Q: How does a nanobody grip a site that mixes greasy side chains with acids, amides and exposed loop backbone? The target is a cysteine proteinase inhibitor from flowering plants.

Target sequence: MLQAVATNDPVVQDAADHAVKTIQQRSNSLLPYELKEIVHANAEVLEDFAKLNMVLKVKRGDKEEKFEVEVHHKNEGTYHVNHMEQDHS

Starting nanobody: EVQLVESGGGLVQAGGSLRLSCAASGFISSINNFYWYRQAPGKEREWVAAIMFVAFTSYADSVKGRFTISRDNSKNTVYLQMNSLKPEDTAVYYCNVREEAGVNDGNEYWGQGTQVTVSS

This is the structural model for those sequences.
């Protein structure tokens, strides 16, 4: 069951930081991506991991971009970005 | 009102171990998320470990594989087992409790902290 999680939660912030690194790595941009805001976050705890669904505002140079990300967090502390999609609307 | 009391800090040589405890009292039956933070002199307080949704654990990169958070619900107590300690782990360690999202009145509670000093 998905539960809303505070956007200032340290685990949400850590997961968002890892997601931004993934966005950077998959892009061809020479400009760095910076996390500007976590718009909202939801979590669902499953048997082997937590699923974190977040909407992130990031900044690349002078442009603001919005991403929807699904991040899986395993108990051993690794993050995997299972899905990410730039919101162009 | 929730009160948190940390204990277990001290002086230890590098490579050693310590176990911190955080005893919670008061009304905490609705609180599922416990956190450890630390603050070294002259530095910002940083997150170390969390136990969330009753039993899900998470760690900052700097402590993964060395620190373990756990809880004993029968005692309302959270622990931080710290192994393979390094001088860089020297800090005041704080226990923190947060209610889940949807609570507007700032239900976030902190202990007084316990000093951990790791000598080289």
């Amino acid at each position: 069951m998905l539960q809303a999680v505070a956007t200032n939660d340290p685990v949400v912030q850590d997961a968002a930081d890892h997601a931004v690194k993934t966005i950077q790595q998959r892009s061809n941009s020479l400009l760095p991506y910076e996390l500007k805001e976590i718009v909202h976050a939801n979590a669902e705890v499953l048997e082997d991991f937590a699923k974190l669904n977040m909407v992130l505002k990031v900044k690349r140079g002078d442009k603001e971009e919005k991403f929807e990300v699904e991040v899986h967090h395993k108990n051993e502390g690794t993050y995997h970005v299972n899905h990410m999609e730039q919101d162009h609307s | 009102e929730v009160q948190l009391v940390e204990s277990g800090g001290g002086l230890v040589q590098a490579g050693g171990s310590l176990r911190l405890s955080c005893a919670a009292s008061g009304f905490i039956s609705s609180i599922n998320n416990f956190y450890w933070y630390r603050q070294a002199p002259g530095k910002e307080r940083e997150w170390v470990a969390a136990i969330m949704f009753v039993a899900f654990t998470s760690y900052a990169d700097s402590v993964k594989g060395r620190f373990t958070i756990s809880r004993d619900n029968s005692k309302n107590t959270v622990y931080l087992q710290m192994n393979s300690l390094k001088p860089e782990d020297t800090a005041v360690y704080y226990c923190n409790v947060r209610e889940e999202a949807g609570v507007n009145d700032g239900n976030e509670y902190w202990g007084q902290g316990t000093q951990v000093t790791v000598s080289s």

A: It has to cover the nonpolar surface while finding partners for the polar groups it takes out of water. The structures and changes in binding described here are all computed predictions, not measurements. Numbering runs sequentially along each chain and follows no antibody scheme.

At the start, the binder's Y35 and W47 meet the target around D9, P10, V11 and D14, while its CDR2 loop reaches from V11 to the strands carrying V45, A50 and H73. Each round alters the current lead, the best design so far, and is judged against it.

Q: What does F53→L do in the binder's CDR2?

A: The modelled interaction gets weaker. F53 rests against the target's Q3, A43 and V45, whereas the leucine variant cannot be placed reliably. Leucine is still hydrophobic, but it probably covers this patch less well than a broad ring.

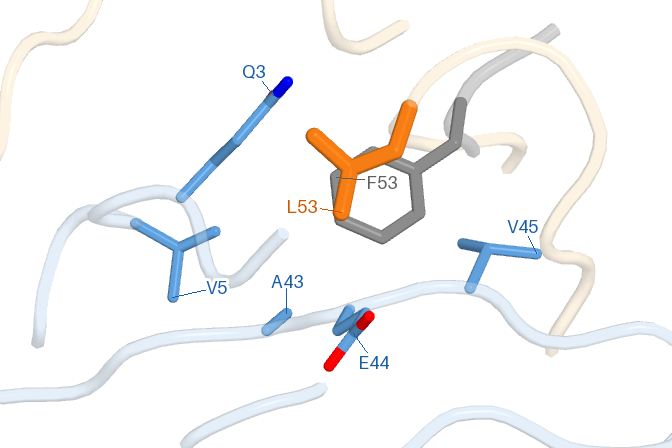
Binder F53→L near target Q3, A43 and V45, with the old side chain gray, the new one orange and target residues blue. Only one of the repeated predictions is pictured each time, with dashes for its possible hydrogen bonds; a bond that most other predictions lack is treated as absent in the text.

Q: And F56→L in CDR2, with R98→D in CDR3?

A: The pair scores below the current lead. F56 lies against the target's F49, A50 and H73, while R98 only grazes N8, D9 and P10. The variant's position is uncertain. Losing the ring or putting an acid near target D9 could each hurt, and this round cannot separate them.

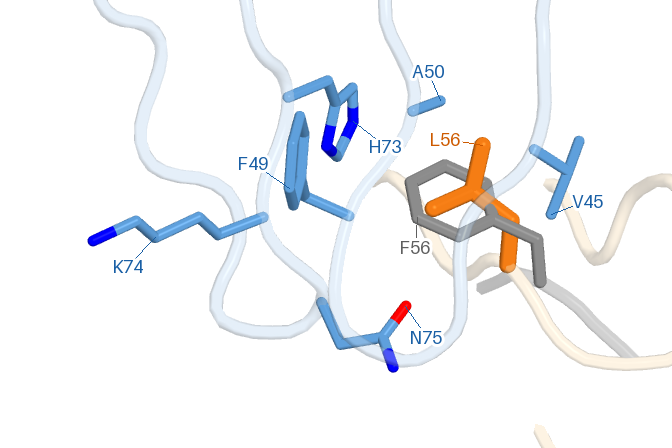
Binder F56→L near target F49, A50 and H73.

Q: How does Y35→F fare in CDR1?

A: It is predicted to be severely damaging. Y35 leans on the target's D9 and P10 and hydrogen-bonds to D9. The variant has no dependable binding geometry, but since only a hydroxyl is removed, the likely cost is leaving that carboxylate without its partner.

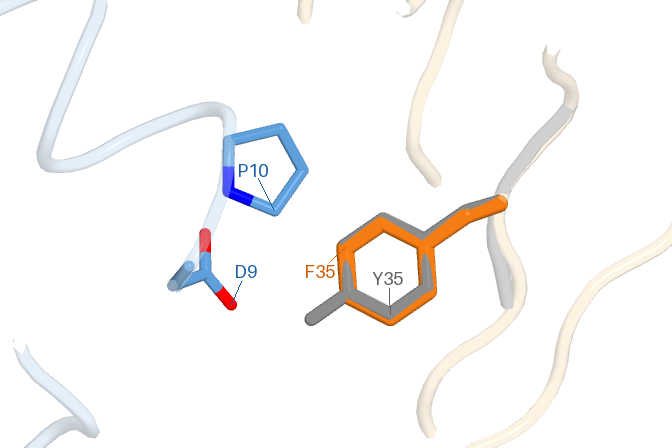
Binder Y35→F, overlaid on the earlier pose, beside target D9 and P10.

Q: What about S58→R in CDR2?

A: The calculation strongly disfavors it. S58 touches the target's V11 and H73 and hydrogen-bonds to the histidine. With arginine, no arrangement is convincing. A long, charged side chain may be hard to accommodate beside the nonpolar valine.

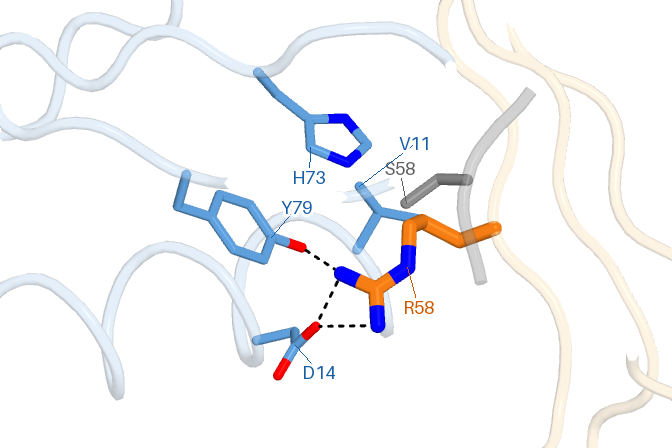
Binder S58→R among target V11, D14, H73 and Y79.

Q: What follows from M52→H, in the same loop?

A: The variant is a much poorer predicted binder. M52 sits against the target's V11, and the histidine's contacts cannot be trusted. A flexible, greasy methionine presumably moulds to valine better than a rigid, polar ring does.

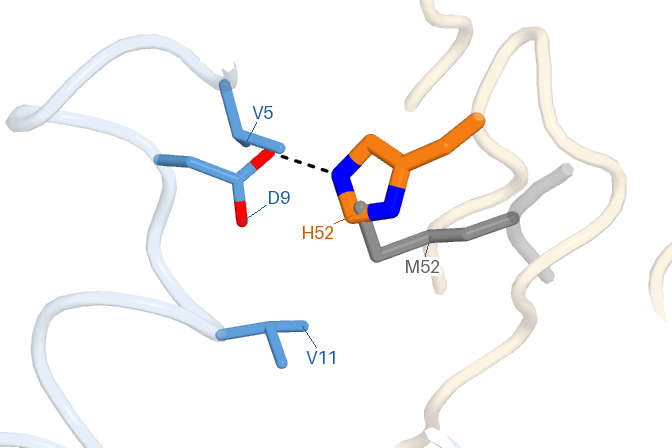
Binder M52→H near target V5, D9 and V11.

Q: What happens with F56→T?

A: The modelled interaction gets far weaker, and the complex is left poorly defined. Threonine is probably too short and polar to replace the ring against the target's F49, A50 and H73. As a lone replacement, it points to F56 itself as important.

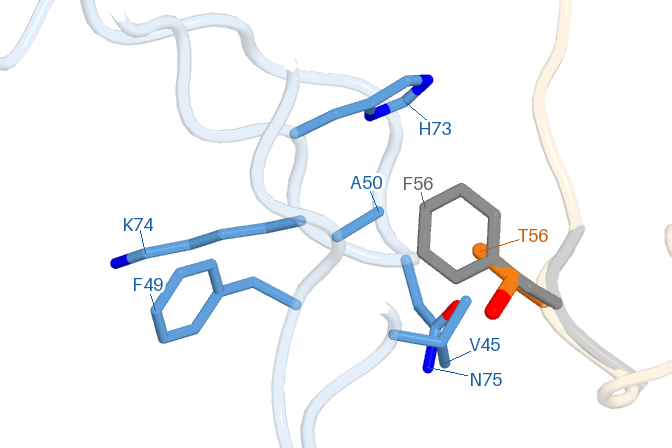
Binder F56→T, overlaid on the earlier pose, near target F49, A50 and H73.

Q: How does I31→D in CDR1 compare?

A: It is predicted to be advantageous and joins the current lead. Neither residue keeps any lasting contact with the target, yet hydrogen bonds appear elsewhere: from the binder's T57 backbone to target N75, from R98 to target N8, and from N104 to the N8 backbone. The aspartate may shift how the loops settle, though the contacts do not show how.

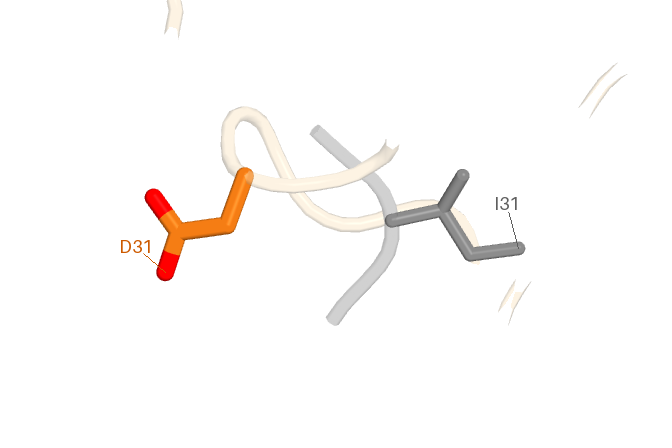
Binder I31→D, with the old binder overlaid on the new pose and no target residue near enough to draw.

Q: And Y35→R together with A101→F in CDR3?

A: This combination scores far below the current lead. Y35 has its hydrogen bond to target D9 and its contact with P10, while A101 merely brushes A4. The variant has no trustworthy placement. Arginine could in principle pair with D9, but it may fit poorly in the tyrosine's place, or the added bulk at 101 may interfere.

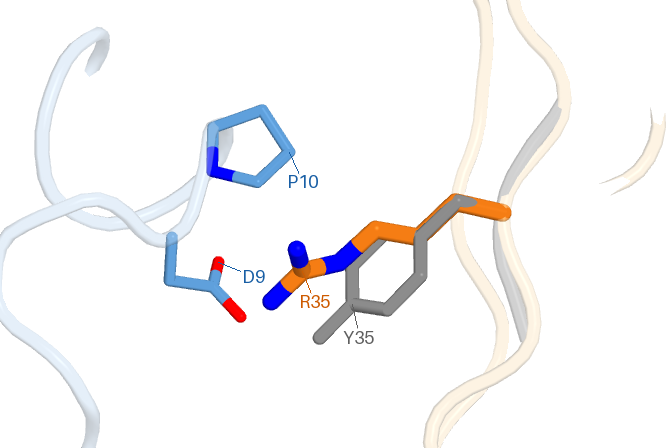
Binder Y35→R, overlaid on the earlier pose, beside target D9 and P10.

Q: What comes of F56→M with S58→D?

A: Together they are heavily disfavored by the calculation, and their new contacts are unresolved. The binder gives up a ring that now spans the target's F49, A50, H73, K74 and N75, and it brings a charge next to V11. Either change could account for the loss.

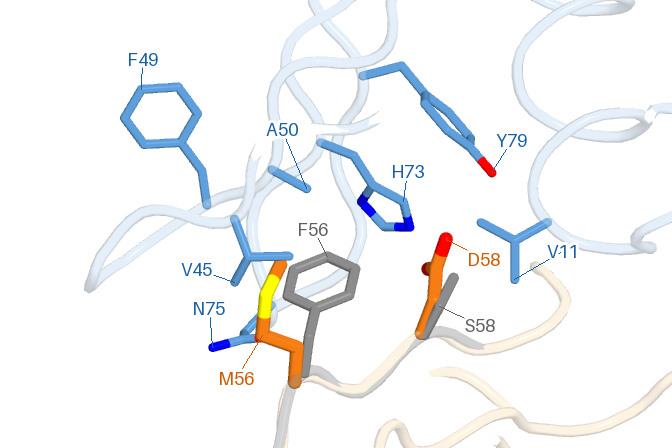
Binder F56→M and S58→D, overlaid on the earlier pose, near target V11, F49, A50 and H73.

Q: What about A55→S in CDR2 with E99→K in CDR3?

A: The modelled interaction gets stronger, so both are carried forward. S55 just reaches the target's N75, where alanine makes no regular contact. Position 99 stays clear of the target with either charge, and the binder's F56 loses touch with target K74. These contacts do not explain the gain, and neither replacement can be credited alone.

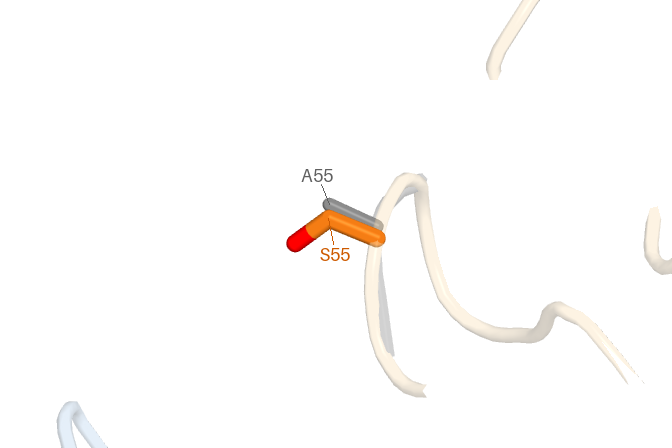
Binder A55→S, with no target residue near enough to draw.

Q: Then what does S55→I do?

A: It gives a poorer predicted binder. The serine's light contact with target N75 disappears, and isoleucine finds nothing in its place. A bulky, branched hydrophobe may suit this edge of the loop less well than a small residue.

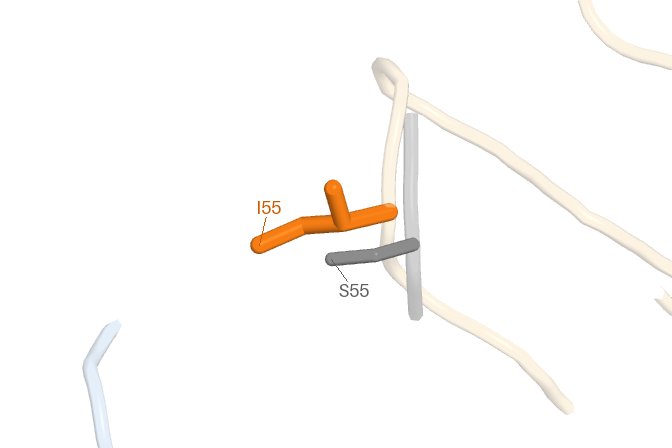
Binder S55→I, with no target residue near enough to draw.

Q: How does S58→F turn out?

A: The calculation favors it, and this becomes the current lead. The serine's hydrogen bond to target H73 goes, but the ring keeps contact with V11 and H73 and extends to Y79. A flat, nonpolar face plausibly suits that cluster of a valine and aromatic rings, which would also fit the poor result with arginine.

The neighbours adjust too. The binder's F53 gains target A50, F56 trades H73 for D48, and the S55 backbone hydrogen-bonds to N75, while K64 loses its bond to the target's G77 backbone.

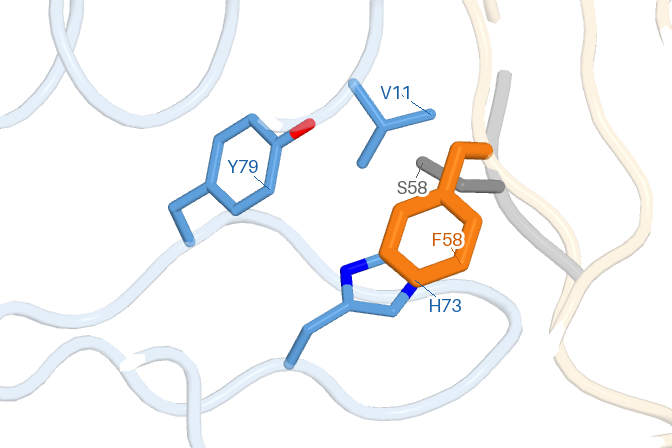
Binder S58→F among target V11, H73 and Y79.

Q: What is the effect of F58→I?

A: It scores well below the current lead. Isoleucine still meets the target's V11 and H73 but misses Y79. The binder also loses the contacts of M52 with D9 and F53 with A50, along with the S55 bond to N75. F56 returns to H73 and N75, and K64 to G77, without making up the difference. Hydrophobicity alone seems insufficient here.

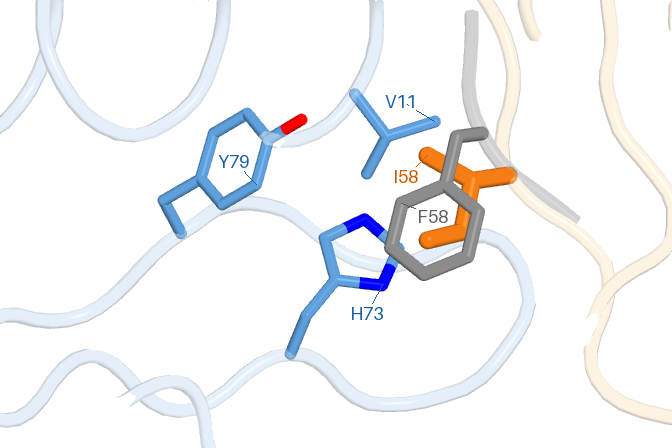
Binder F58→I among target V11, H73 and Y79.

Q: And F58→T?

A: The modelled interaction gets much weaker. Threonine touches the target's V11 and restores a hydrogen bond to H73, but it does not reach Y79. The binder's M52, F53 and S55 lose the same contacts as with isoleucine, and gains elsewhere, including a backbone bond between A101 and target A6, do not compensate. The ring's coverage appears to be worth more than the bond to H73.

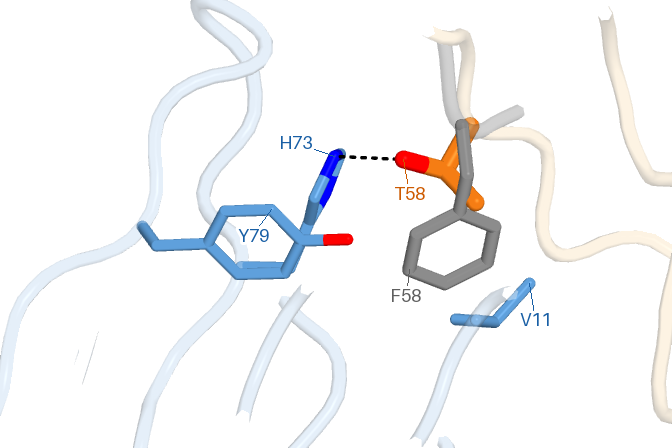
Binder F58→T among target V11, H73 and Y79.

Q: What does T57→Q change in CDR2?

A: It is predicted to be tolerated, with no real gain, so threonine stays. Both residues use their backbone to hydrogen-bond to the target's H73 and N75. Glutamine swaps the threonine's side-chain bond to N75 for simple contact, which suggests the backbone does most of the work.

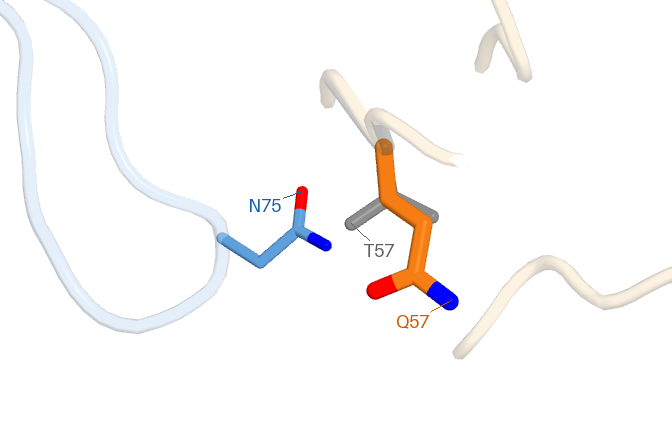
Binder T57→Q beside target N75.

Q: How does F53→H compare?

A: It makes a far poorer predicted binder. In the current lead, F53 nestles among the target's V5, A43, V45, A50 and L52. Histidine retains only V45, and the binder's M52 also lets go of target D9. Taken with the leucine result, this suggests the patch needs a side chain that is both broad and nonpolar.

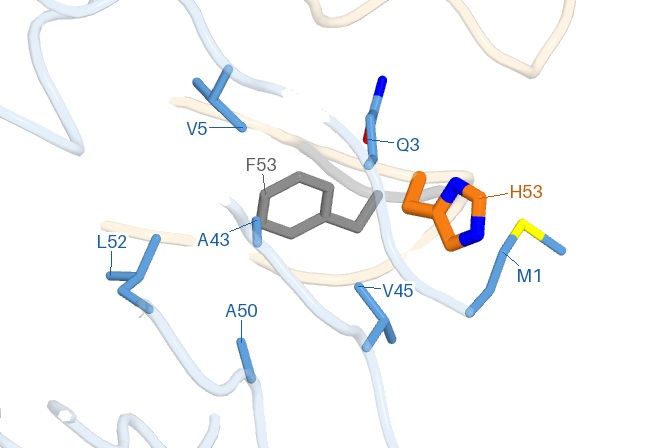
Binder F53→H near target V5, A43, V45, A50 and L52.

Q: What about N104→T in CDR3?

A: The replacement is predicted to be damaging. N104 lies against the target's N8 and hydrogen-bonds to the T7 side chain and the backbone of T7 and N8, with its own backbone also bonding to N8. Threonine holds none of this. The longer amide, able to donate and accept at once, probably matches this exposed loop better.

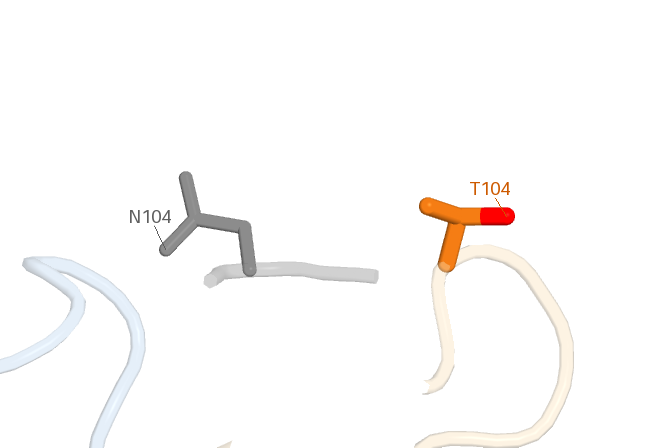
Binder N104→T, with the old binder overlaid on the new pose and no target residue near enough to draw.

Q: And A101→S, in the same loop?

A: It scores about level with the current lead and is not kept. Alanine skims the target's A4, while serine forms a backbone-to-backbone hydrogen bond with A6. An extra bond need not bring a net gain, perhaps because those groups are already well satisfied by water.

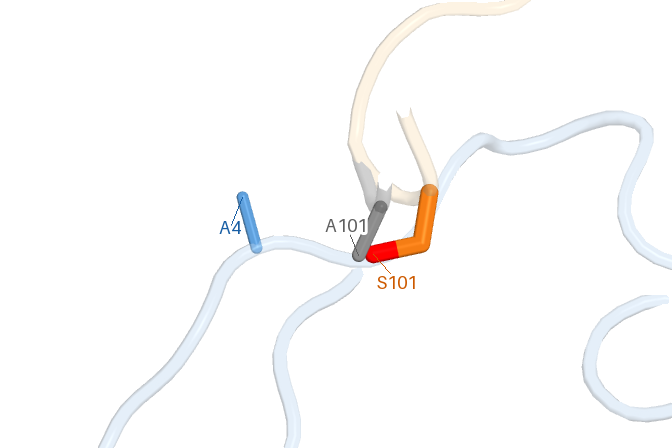
Binder A101→S near target A4.

Q: What does Y59→F do in CDR2?

A: Predicted binding is essentially unchanged, and tyrosine remains. Either ring makes only glancing contact with the target's D14. Unlike the hydroxyl of the binder's Y35, this one has no hydrogen bond to the target to lose.

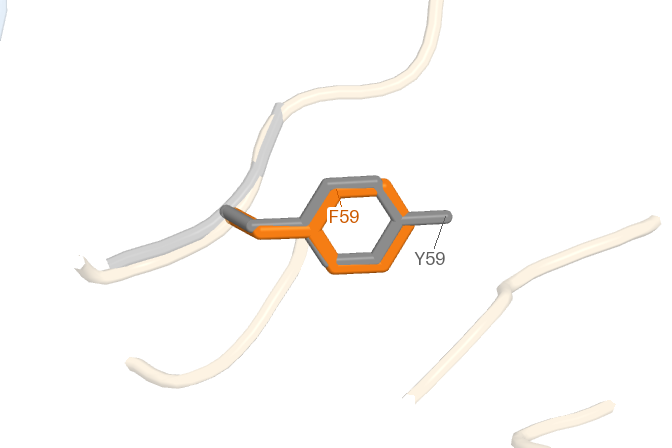
Binder Y59→F, with no target residue near enough to draw.

Q: Which design comes out best overall?

A: The one carrying I31→D, A55→S, E99→K and S58→F. It is a far better predicted binder than the start, and its interface is modelled with confidence.

Final nanobody: EVQLVESGGGLVQAGGSLRLSCAASGFISSDNNFYWYRQAPGKEREWVAAIMFVSFTFYADSVKGRFTISRDNSKNTVYLQMNSLKPEDTAVYYCNVRKEAGVNDGNEYWGQGTQVTVSS

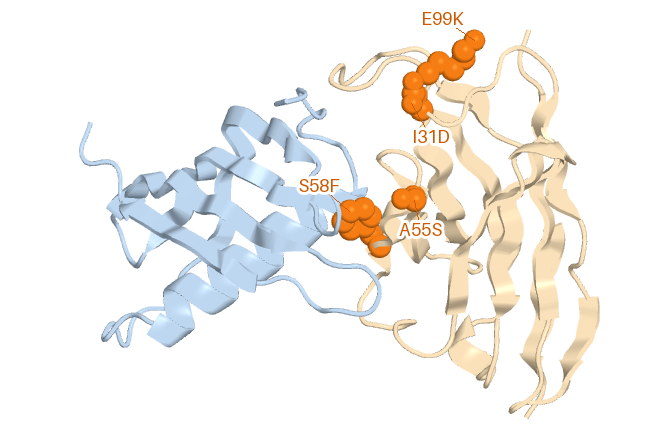
The final complex, with the target pale blue, the binder pale orange and side chains that differ from the start as orange spheres.

Q: So what does this target want from a binder?

A: The predictions favor an aromatic CDR2 surface: F53 on the target's hydrophobic patch around V45 and L52, F56 against V45, D48, F49 and A50, and F58 across V11, H73 and Y79. A flexible, nonpolar M52 adjoins target V11, as does framework W47, which is never varied.

Around these, they favor well-matched polar groups: the Y35 hydroxyl for target D9, the N104 amide for T7 and N8, and the backbone of binder positions 55 and 57 for the region of H73 and N75. D31 and the S55/K99 pair are also favored, for reasons that remain unclear, while positions 57, 59 and 101 accept the modest changes tried.

The calculations argue against shrinking the CDR2 rings or making them polar, putting histidine at 52, arginine at 58 or isoleucine at 55, and stripping Y35 or N104 of the groups that hydrogen-bond to the target.